Engineer: The target is an S24 family peptidase from Gammaproteobacteria, possibly just one domain of it: MPPEDELPLDLKELIEKETTGSCGEAELFALQVLDDSMEPEFAKGCIIVIDPTGIIRNGSFVLAQLDDGELIFRQLLVQEDRYYLKPMRSRYETIEIPDLDRIKGVIVQRAGTRRSYHKHYD

The starting binder is a nanobody: QVQLVESGGGLVQPGRSLRLSCAASGYTNVKFPMAWYRQAPGKQRELVASIFINGSTNYADSVKGRFTISRDNGKNTVYLQMNSLKPEDTAVYYCNVEGLDYWGQGTQVTVSS

Predicted complex (target, then binder):
């Protein structure tokens, strides 16, 4: 059963707790994960908080833009100067991207219906 | 590229209603926070309403109580129900994915007697 009836989470409160900058700082935003491709690390229906200016590293969880312009949530794998968008479940395909300009932001937090599910990434 | 297509605009008399739609495509496994903006001739684009992923909403003071933003469950399609329209609501209305710089082409709303 999808968790679409799920979240009493106050997203503004969550984002405000992550934001400590004054003026001119990057604005974080939140998305909801719609499928199981990033399980078990990101449950279907959970909330991800994204920093558009976040530092991109091998293994970062990312929001990326594909060749056709579609946005997708995956894990970045960097191997021998090649870049891949990897799912966490093997039945989904790994997609190669040509460069890191395709990365639109880095996931900095995972959130759910319980505060015990909240996790920071970096 | 994420594509946003607005529809539902038109010419209406004051006091009437319109319902705008914004269909988003070009995504696979994420749901966006979305917003409606408007721009009247000679003015800057202004926020009208936003809807967050948890369903919470925010409205400009000028439209509170008259406009309602809503979303289809599990989709990135949003609506703006505009009731009790006034001539000052005349503008091109745009939808936008909050936090990302993606905009639709806009739909014209004209409120005139």
């Amino acid at each position: 059963m999808p968790p679409e009836d799920e979240l009493p989470l106050d997203l503004k409160e969550l984002i405000e707790k992550e934001t400590t900058g004054s003026c001119g700082e990057a604005e974080l935003f939140a998305l909801q994960v719609l499928d199981d491709s990033m399980e078990p690390e990101f449950a279907k229906g959970c909330i991800i908080v994204i920093d558009p200016t976040g530092i991109i590293r091998n293994g970062s969880f990312v929001l990326a833009q594909l060749d056709d312009g579609e946005l997708i949530f995956r894990q970045l794998l960097v191997q021998e100067d090649r870049y891949y968008l990897k799912p966490m479940r093997s039945r989904y395909e790994t997609i190669e991207i040509p460069d890191l300009d395709r990365i639109k932001g880095v996931i900095v937090q995972r959130a759910g219906t319980r505060r015990s599910y909240h996790k920071h990434y970096d | 590229q994420v594509q946003l297509v607005e529809s539902g605009g038109g010419l209406v008399q004051p006091g009437r209603s319109l319902r705008l739609s914004c269909a988003a495509s070009g995504y696979t496994n994420v749901k966006f926070p979305m917003a409606w903006y408007r721009q009247a001739p000679g003015k800057q684009r202004e926020l009208v309403a936003s809807i967050f992923i948890n369903g919470s909403t925010n409205y400009a003071d000028s439209v509170k109580g008259r406009f309602t933003i809503s979303r289809d469950n599990g989709k990135n399609t949003v609506y703006l129900q505009m009731n009790s329209l006034k001539p000052e609501d005349t503008a091109v209305y745009y939808c936008n994915v909050e936090g990302l710089d993606y905009w639709g082409q806009g739909t014209q709303v004209t409120v005139s007697s």

How does it sit on the target?

Analyst: It has no reliably predicted placement. All structures and outcomes here are computed, and none has been checked by experiment. Residues are numbered sequentially along each chain, without an antibody scheme. Each variant is compared with the reference, the best design so far.

Engineer: P33L replaces a CDR1 proline with no known contacts. Is it expected to weaken or strengthen binding?

Analyst: Weaken it. The placement remains uncertain, so no contacts explain why.

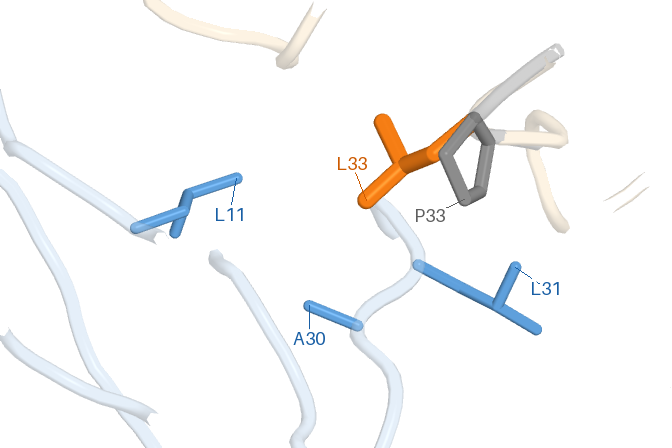
P33L near target L11, A30 and L31, with the old side chain gray, the new one orange and target residues blue. These views use one predicted model apiece and draw its polar contacts as dashes; the description keeps to bonds found in a majority of the models.

Engineer: N29, also in CDR1, has no established partner either. Is the N29T variant predicted to bind better or worse?

Analyst: Worse. Again there is no dependable pose to interpret, and the starting design remains the reference.

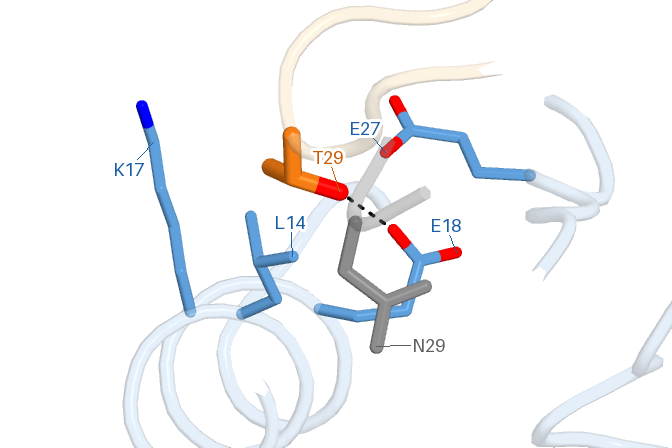
N29T with target L14, K17, E18 and E27.

Engineer: V30Y enlarges the next residue, likewise unplaced. Does it improve the modelled fit?

Analyst: Yes, predicted binding improves greatly, and a defined pose emerges. Y30 lies against the target's strand residues V33, L71 and F73 and hydrogen-bonds to the F73 backbone. Tyrosine probably suits this patch because its ring covers nonpolar surface while its hydroxyl finds a polar partner. This becomes the reference.

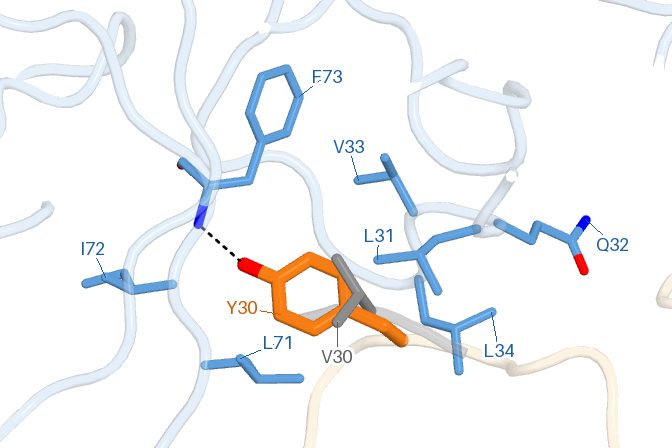
V30Y among target V33, L71 and F73.

Engineer: L100 in CDR3 rests on target F29 and L71. What's the predicted outcome of L100K?

Analyst: A large reduction, and the pose becomes unreliable. A charged lysine is probably a poor partner for those two hydrophobic side chains.

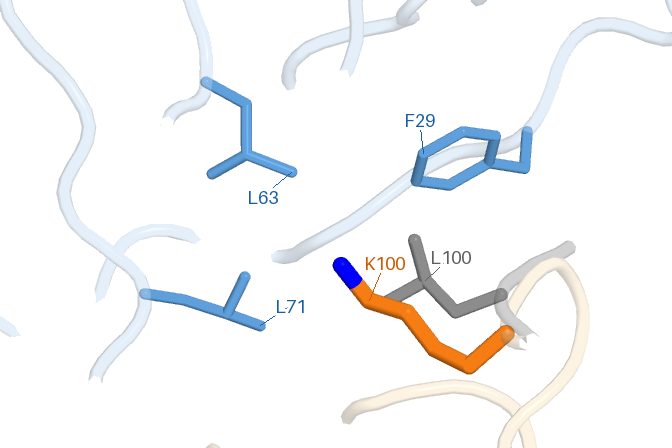
L100K beside target F29, L63 and L71.

Engineer: Y27R+Y30L changes two CDR1 tyrosines. Y27 has no consistent contact, while Y30 holds target V33, L71 and F73. Is binding predicted to be tighter or looser?

Analyst: Looser. The binder shifts, R27 forms a salt bridge with target D68, and binder T28 and N29 gain hydrogen bonds. L30 touches target L31, V33 and F73 but lacks the bond to the F73 backbone, and binder I53 leaves target I47. The gains apparently fall short of the losses, though this pair alone cannot assign the blame.

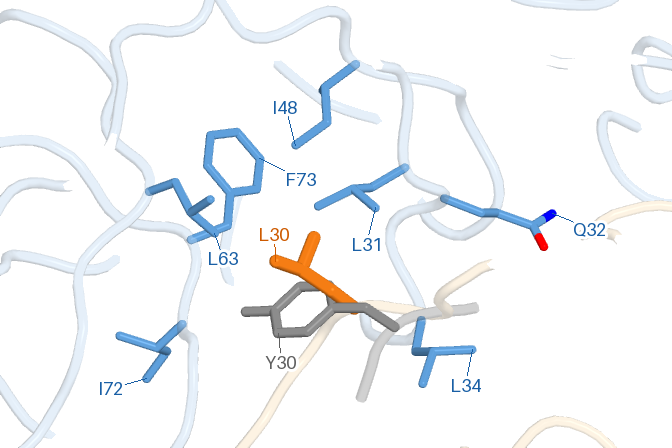
Y30L, from Y27R+Y30L, near target L31, I72 and F73.

Engineer: Y30S puts a small residue at that same V33, L71 and F73 patch. Does it compromise predicted binding?

Analyst: Yes, severely, leaving no trustworthy pose. Serine keeps a hydroxyl, but probably has neither the reach nor the nonpolar surface to stand in for tyrosine.

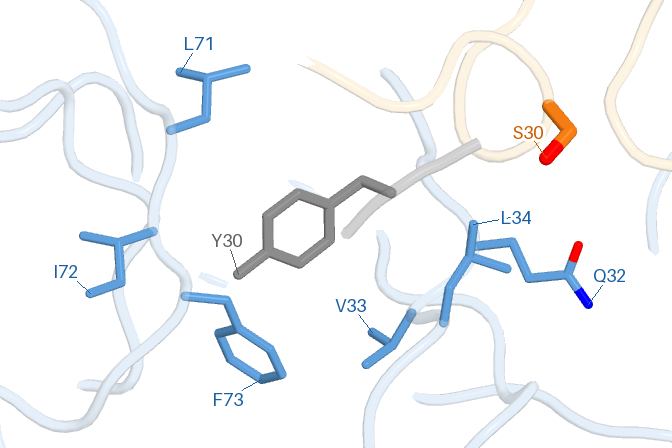
Y30S with target V33, L71 and F73.

Engineer: And Y30L alone, at that same patch: is it expected to weaken or strengthen binding?

Analyst: Weaken it, though less than serine does. L30 retains only target L71, while binder V2 and T28 pick up target L71 and E70. Hydrophobic bulk seems to do part of the job, with tyrosine's ring and hydrogen bond supplying the rest. The reference keeps Y30.

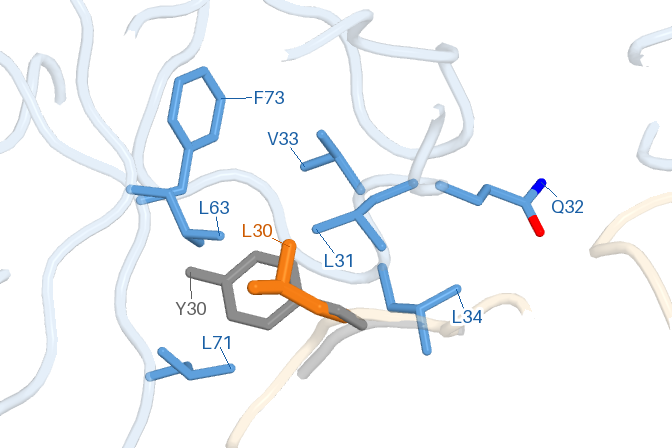
Y30L beside target V33, L71 and F73.

Engineer: N54 in CDR2 only grazes target L11 and K12. Is the N54W variant predicted to bind better or worse?

Analyst: Far better. W54 spreads across target E4, L7, K12, I15, E16 and I47 and hydrogen-bonds to E16. Binder F52 and S56 also engage E16, and I53 reaches target E4, although Y30 loses target V33. The broad indole probably fills space beside the target's helix that asparagine leaves empty, while still donating a hydrogen bond. The reference now carries V30Y+N54W.

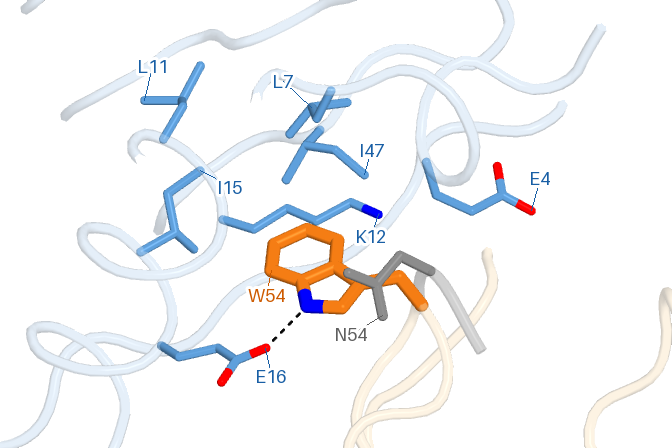
N54W among target L7, K12, I15, E16 and I47.

Engineer: Next is F32V+Y102P. F32 in CDR1 contacts target L31 and L71. Y102 in CDR3 lies against target Q65 and L71, and hydrogen-bonds to Q65 and the G69 backbone. Does the pair improve the modelled fit?

Analyst: Yes, predicted binding improves. V32 keeps only target L31, and P102 has no lasting contact. Binder K31 loses a salt bridge to target E4, which I53 and W54 also leave. However, Y30 gains target L31 and V33, and P33 gains L31. Less bulk may let CDR1 settle against the strand, but neither substitution can be credited separately. Both join the reference.

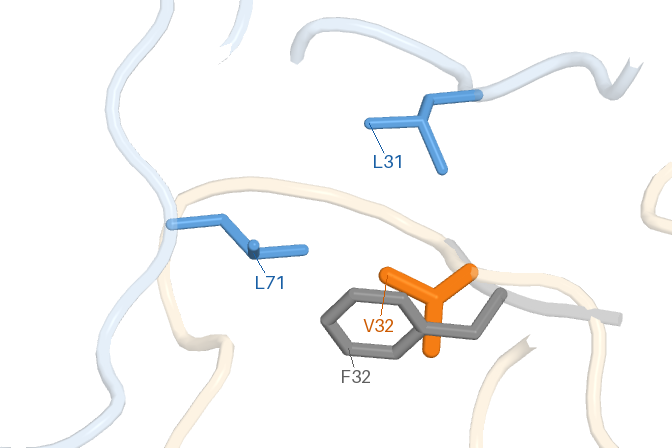
F32V, from F32V+Y102P, beside target L31 and L71.

Engineer: Y30 now touches target L31, V33, L71, I72 and F73, keeping its hydrogen bond, while S50 in CDR2 just brushes target T19. What's the predicted outcome of Y30R+S50T?

Analyst: A large reduction, with no reliable placement. Putting arginine's charge into a hydrophobic patch is the likelier cause, given the other losses at position 30, but S50T may contribute.

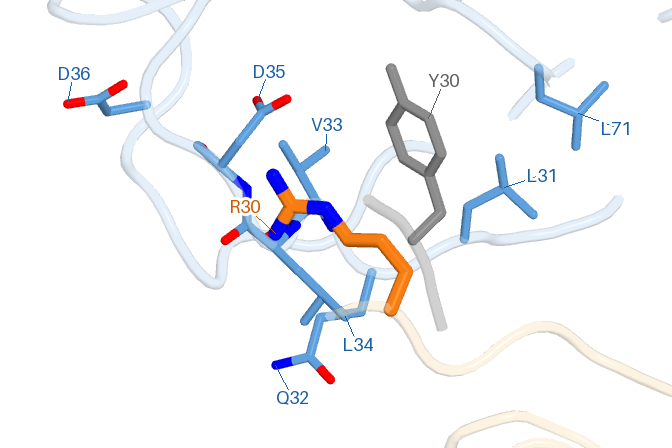
Y30R, from Y30R+S50T, near target L31, V33 and L71.

Engineer: With Y30 making those broader contacts, is Y30S predicted to bind more tightly or more loosely than this reference?

Analyst: Much more loosely, and the pose is again undefined. Even with W54 present, the interface appears to depend on the tyrosine.

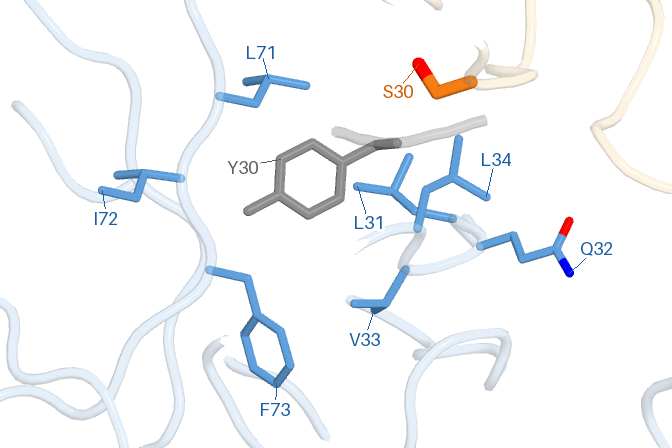
Y30S with target L31, V33, L71, I72 and F73.

Engineer: W54 currently covers target L7, K12, I15, E16 and A30, and hydrogen-bonds to E16. Does going back with W54N compromise predicted binding?

Analyst: Yes, greatly. N54 finds no stable partner and the binder shifts. Binder V2 loses its backbone hydrogen bond with target D68, Y30 loses target L71, and P33 loses target L31. Such distant losses suggest that tryptophan holds the whole nanobody in position.

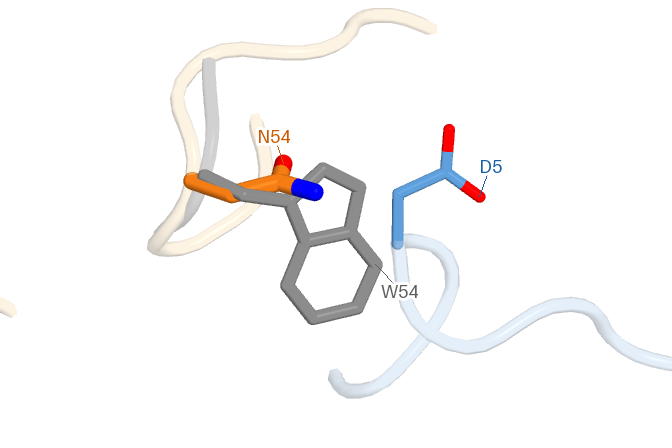
W54N with target D5.

Engineer: T28 in CDR1 makes only glancing contact with target L34 and E70. Is T28H expected to weaken or strengthen binding?

Analyst: Weaken it. H28 merely skims L34, while Y30 loses target I72, and binder V32 and P33 both lose target L31. The larger side chain may disturb how the loop sits.

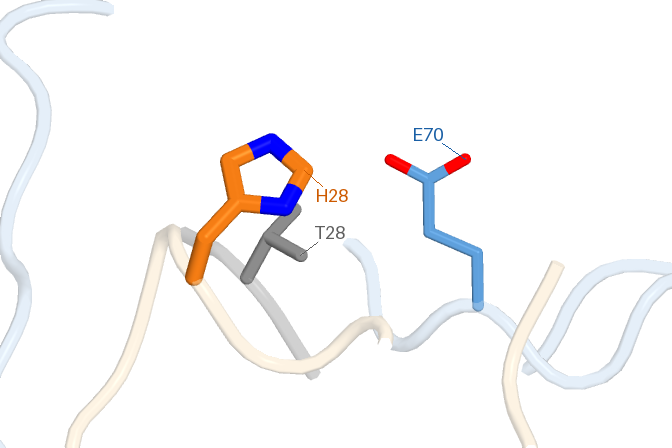
T28H near target E70.

Engineer: V32 rests on target L31, and W54 spans the helix face around target I15 and E16. Is the V32Y+W54N variant predicted to bind better or worse?

Analyst: Far worse. In a shifted pose, Y32 touches target L31 and L71, and N54 only target L11. Binder V2, P33 and L47 lose their links to target D68, L31 and T19, respectively. W54N alone causes a large drop too, so all we learn about Y32 is that it doesn't rescue the loss.

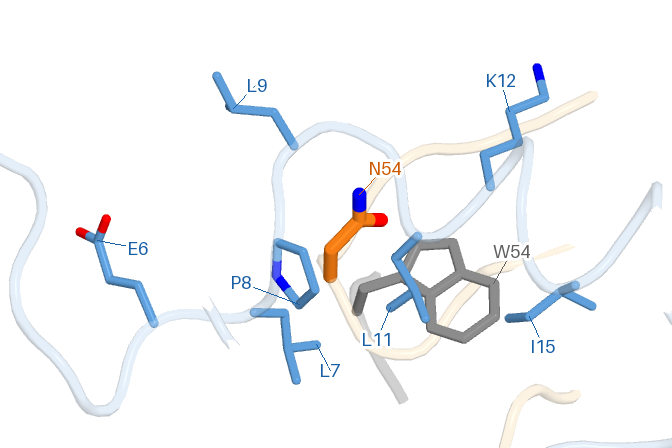
W54N, from V32Y+W54N, near target L7, L11, K12 and I15.

Engineer: I53 in CDR2 fits against target A30, L31, Q32 and I47. Does I53L improve the modelled fit?

Analyst: No, predicted binding worsens. L53 keeps the first three but misses I47, and binder P33 loses target L31. The two side chains are the same size, so the position of the branch probably matters.

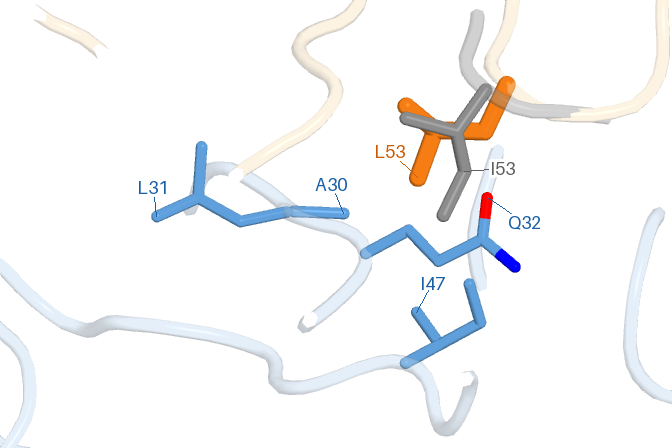
I53L among target A30, L31, Q32 and I47.

Engineer: In this reference, L100 leans on target K104. What's the predicted outcome of L100V?

Analyst: A large reduction. V100 touches target F29 instead, and binder T28 gains a hydrogen bond to target E70. But binder P33 and L47 lose target L31 and T19, and N58 loses its bond to the target's E16 backbone. Together with L100K, this suggests the position needs both leucine's nonpolar character and its reach.

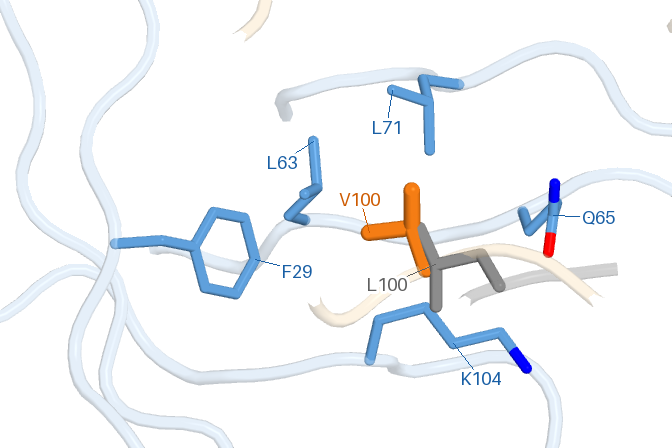
L100V near target F29, L71 and K104.

Engineer: N29 now shares a backbone hydrogen bond with target L34 and lies against target D35. Is N29T predicted to bind more tightly or more loosely here?

Analyst: Much more loosely. The pose shifts, T29 hardly reaches L34, and binder Y30, L47 and N58 lose target V33, T19 and T20, respectively. Threonine has the same backbone atoms, so its branched side chain may favor a different loop shape. That would also fit its poorer showing in the starting design.

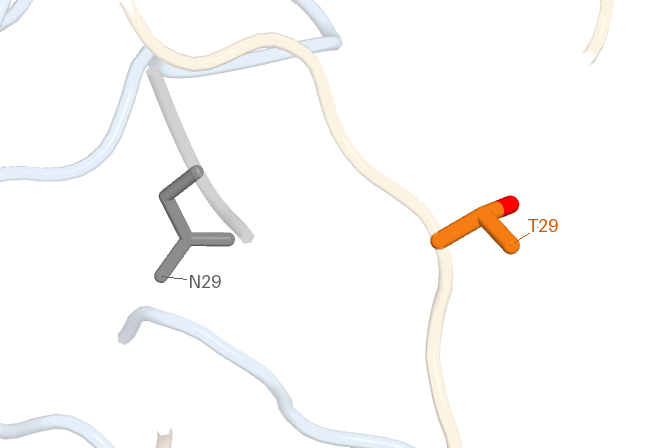
N29T, with no target residue close enough to be drawn.

Engineer: Which design comes out best overall?

Analyst: V30Y+F32V+N54W+Y102P, which has a confidently modelled interface and is predicted to bind far better than the start.

Its sequence is: QVQLVESGGGLVQPGRSLRLSCAASGYTNYKVPMAWYRQAPGKQRELVASIFIWGSTNYADSVKGRFTISRDNGKNTVYLQMNSLKPEDTAVYYCNVEGLDPWGQGTQVTVSS

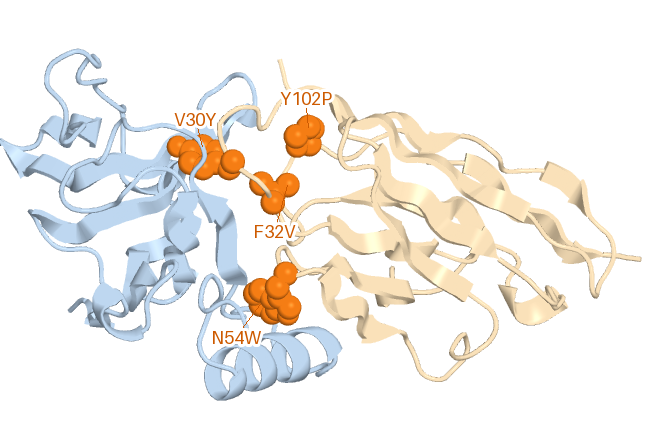
The final complex, with the target pale blue, the binder pale orange and the side chains that differ from the start as orange spheres.

Engineer: What does this target want from a binder?

Analyst: The predictions favor two aromatic anchors that can also hydrogen-bond. Tyrosine at binder position 30 covers the hydrophobic strand patch of target L31, V33, L71 and F73. Tryptophan at 54 lies along target K12, I15 and E16, supported by binder F52 and S56.

Around them, shape matters. The predictions prefer isoleucine at 53 to reach target I47, leucine at 100, threonine over histidine at 28, and asparagine at 29, where binder N29 and K31 form backbone bonds with target L34 and Q32. V32 and P102 are favored as a pair, with their separate effects unknown.

They argue against shrinking either anchor, against positive charge at 100 and probably at 30, and against assuming that a conservative swap such as I53L, L100V or N29T is harmless.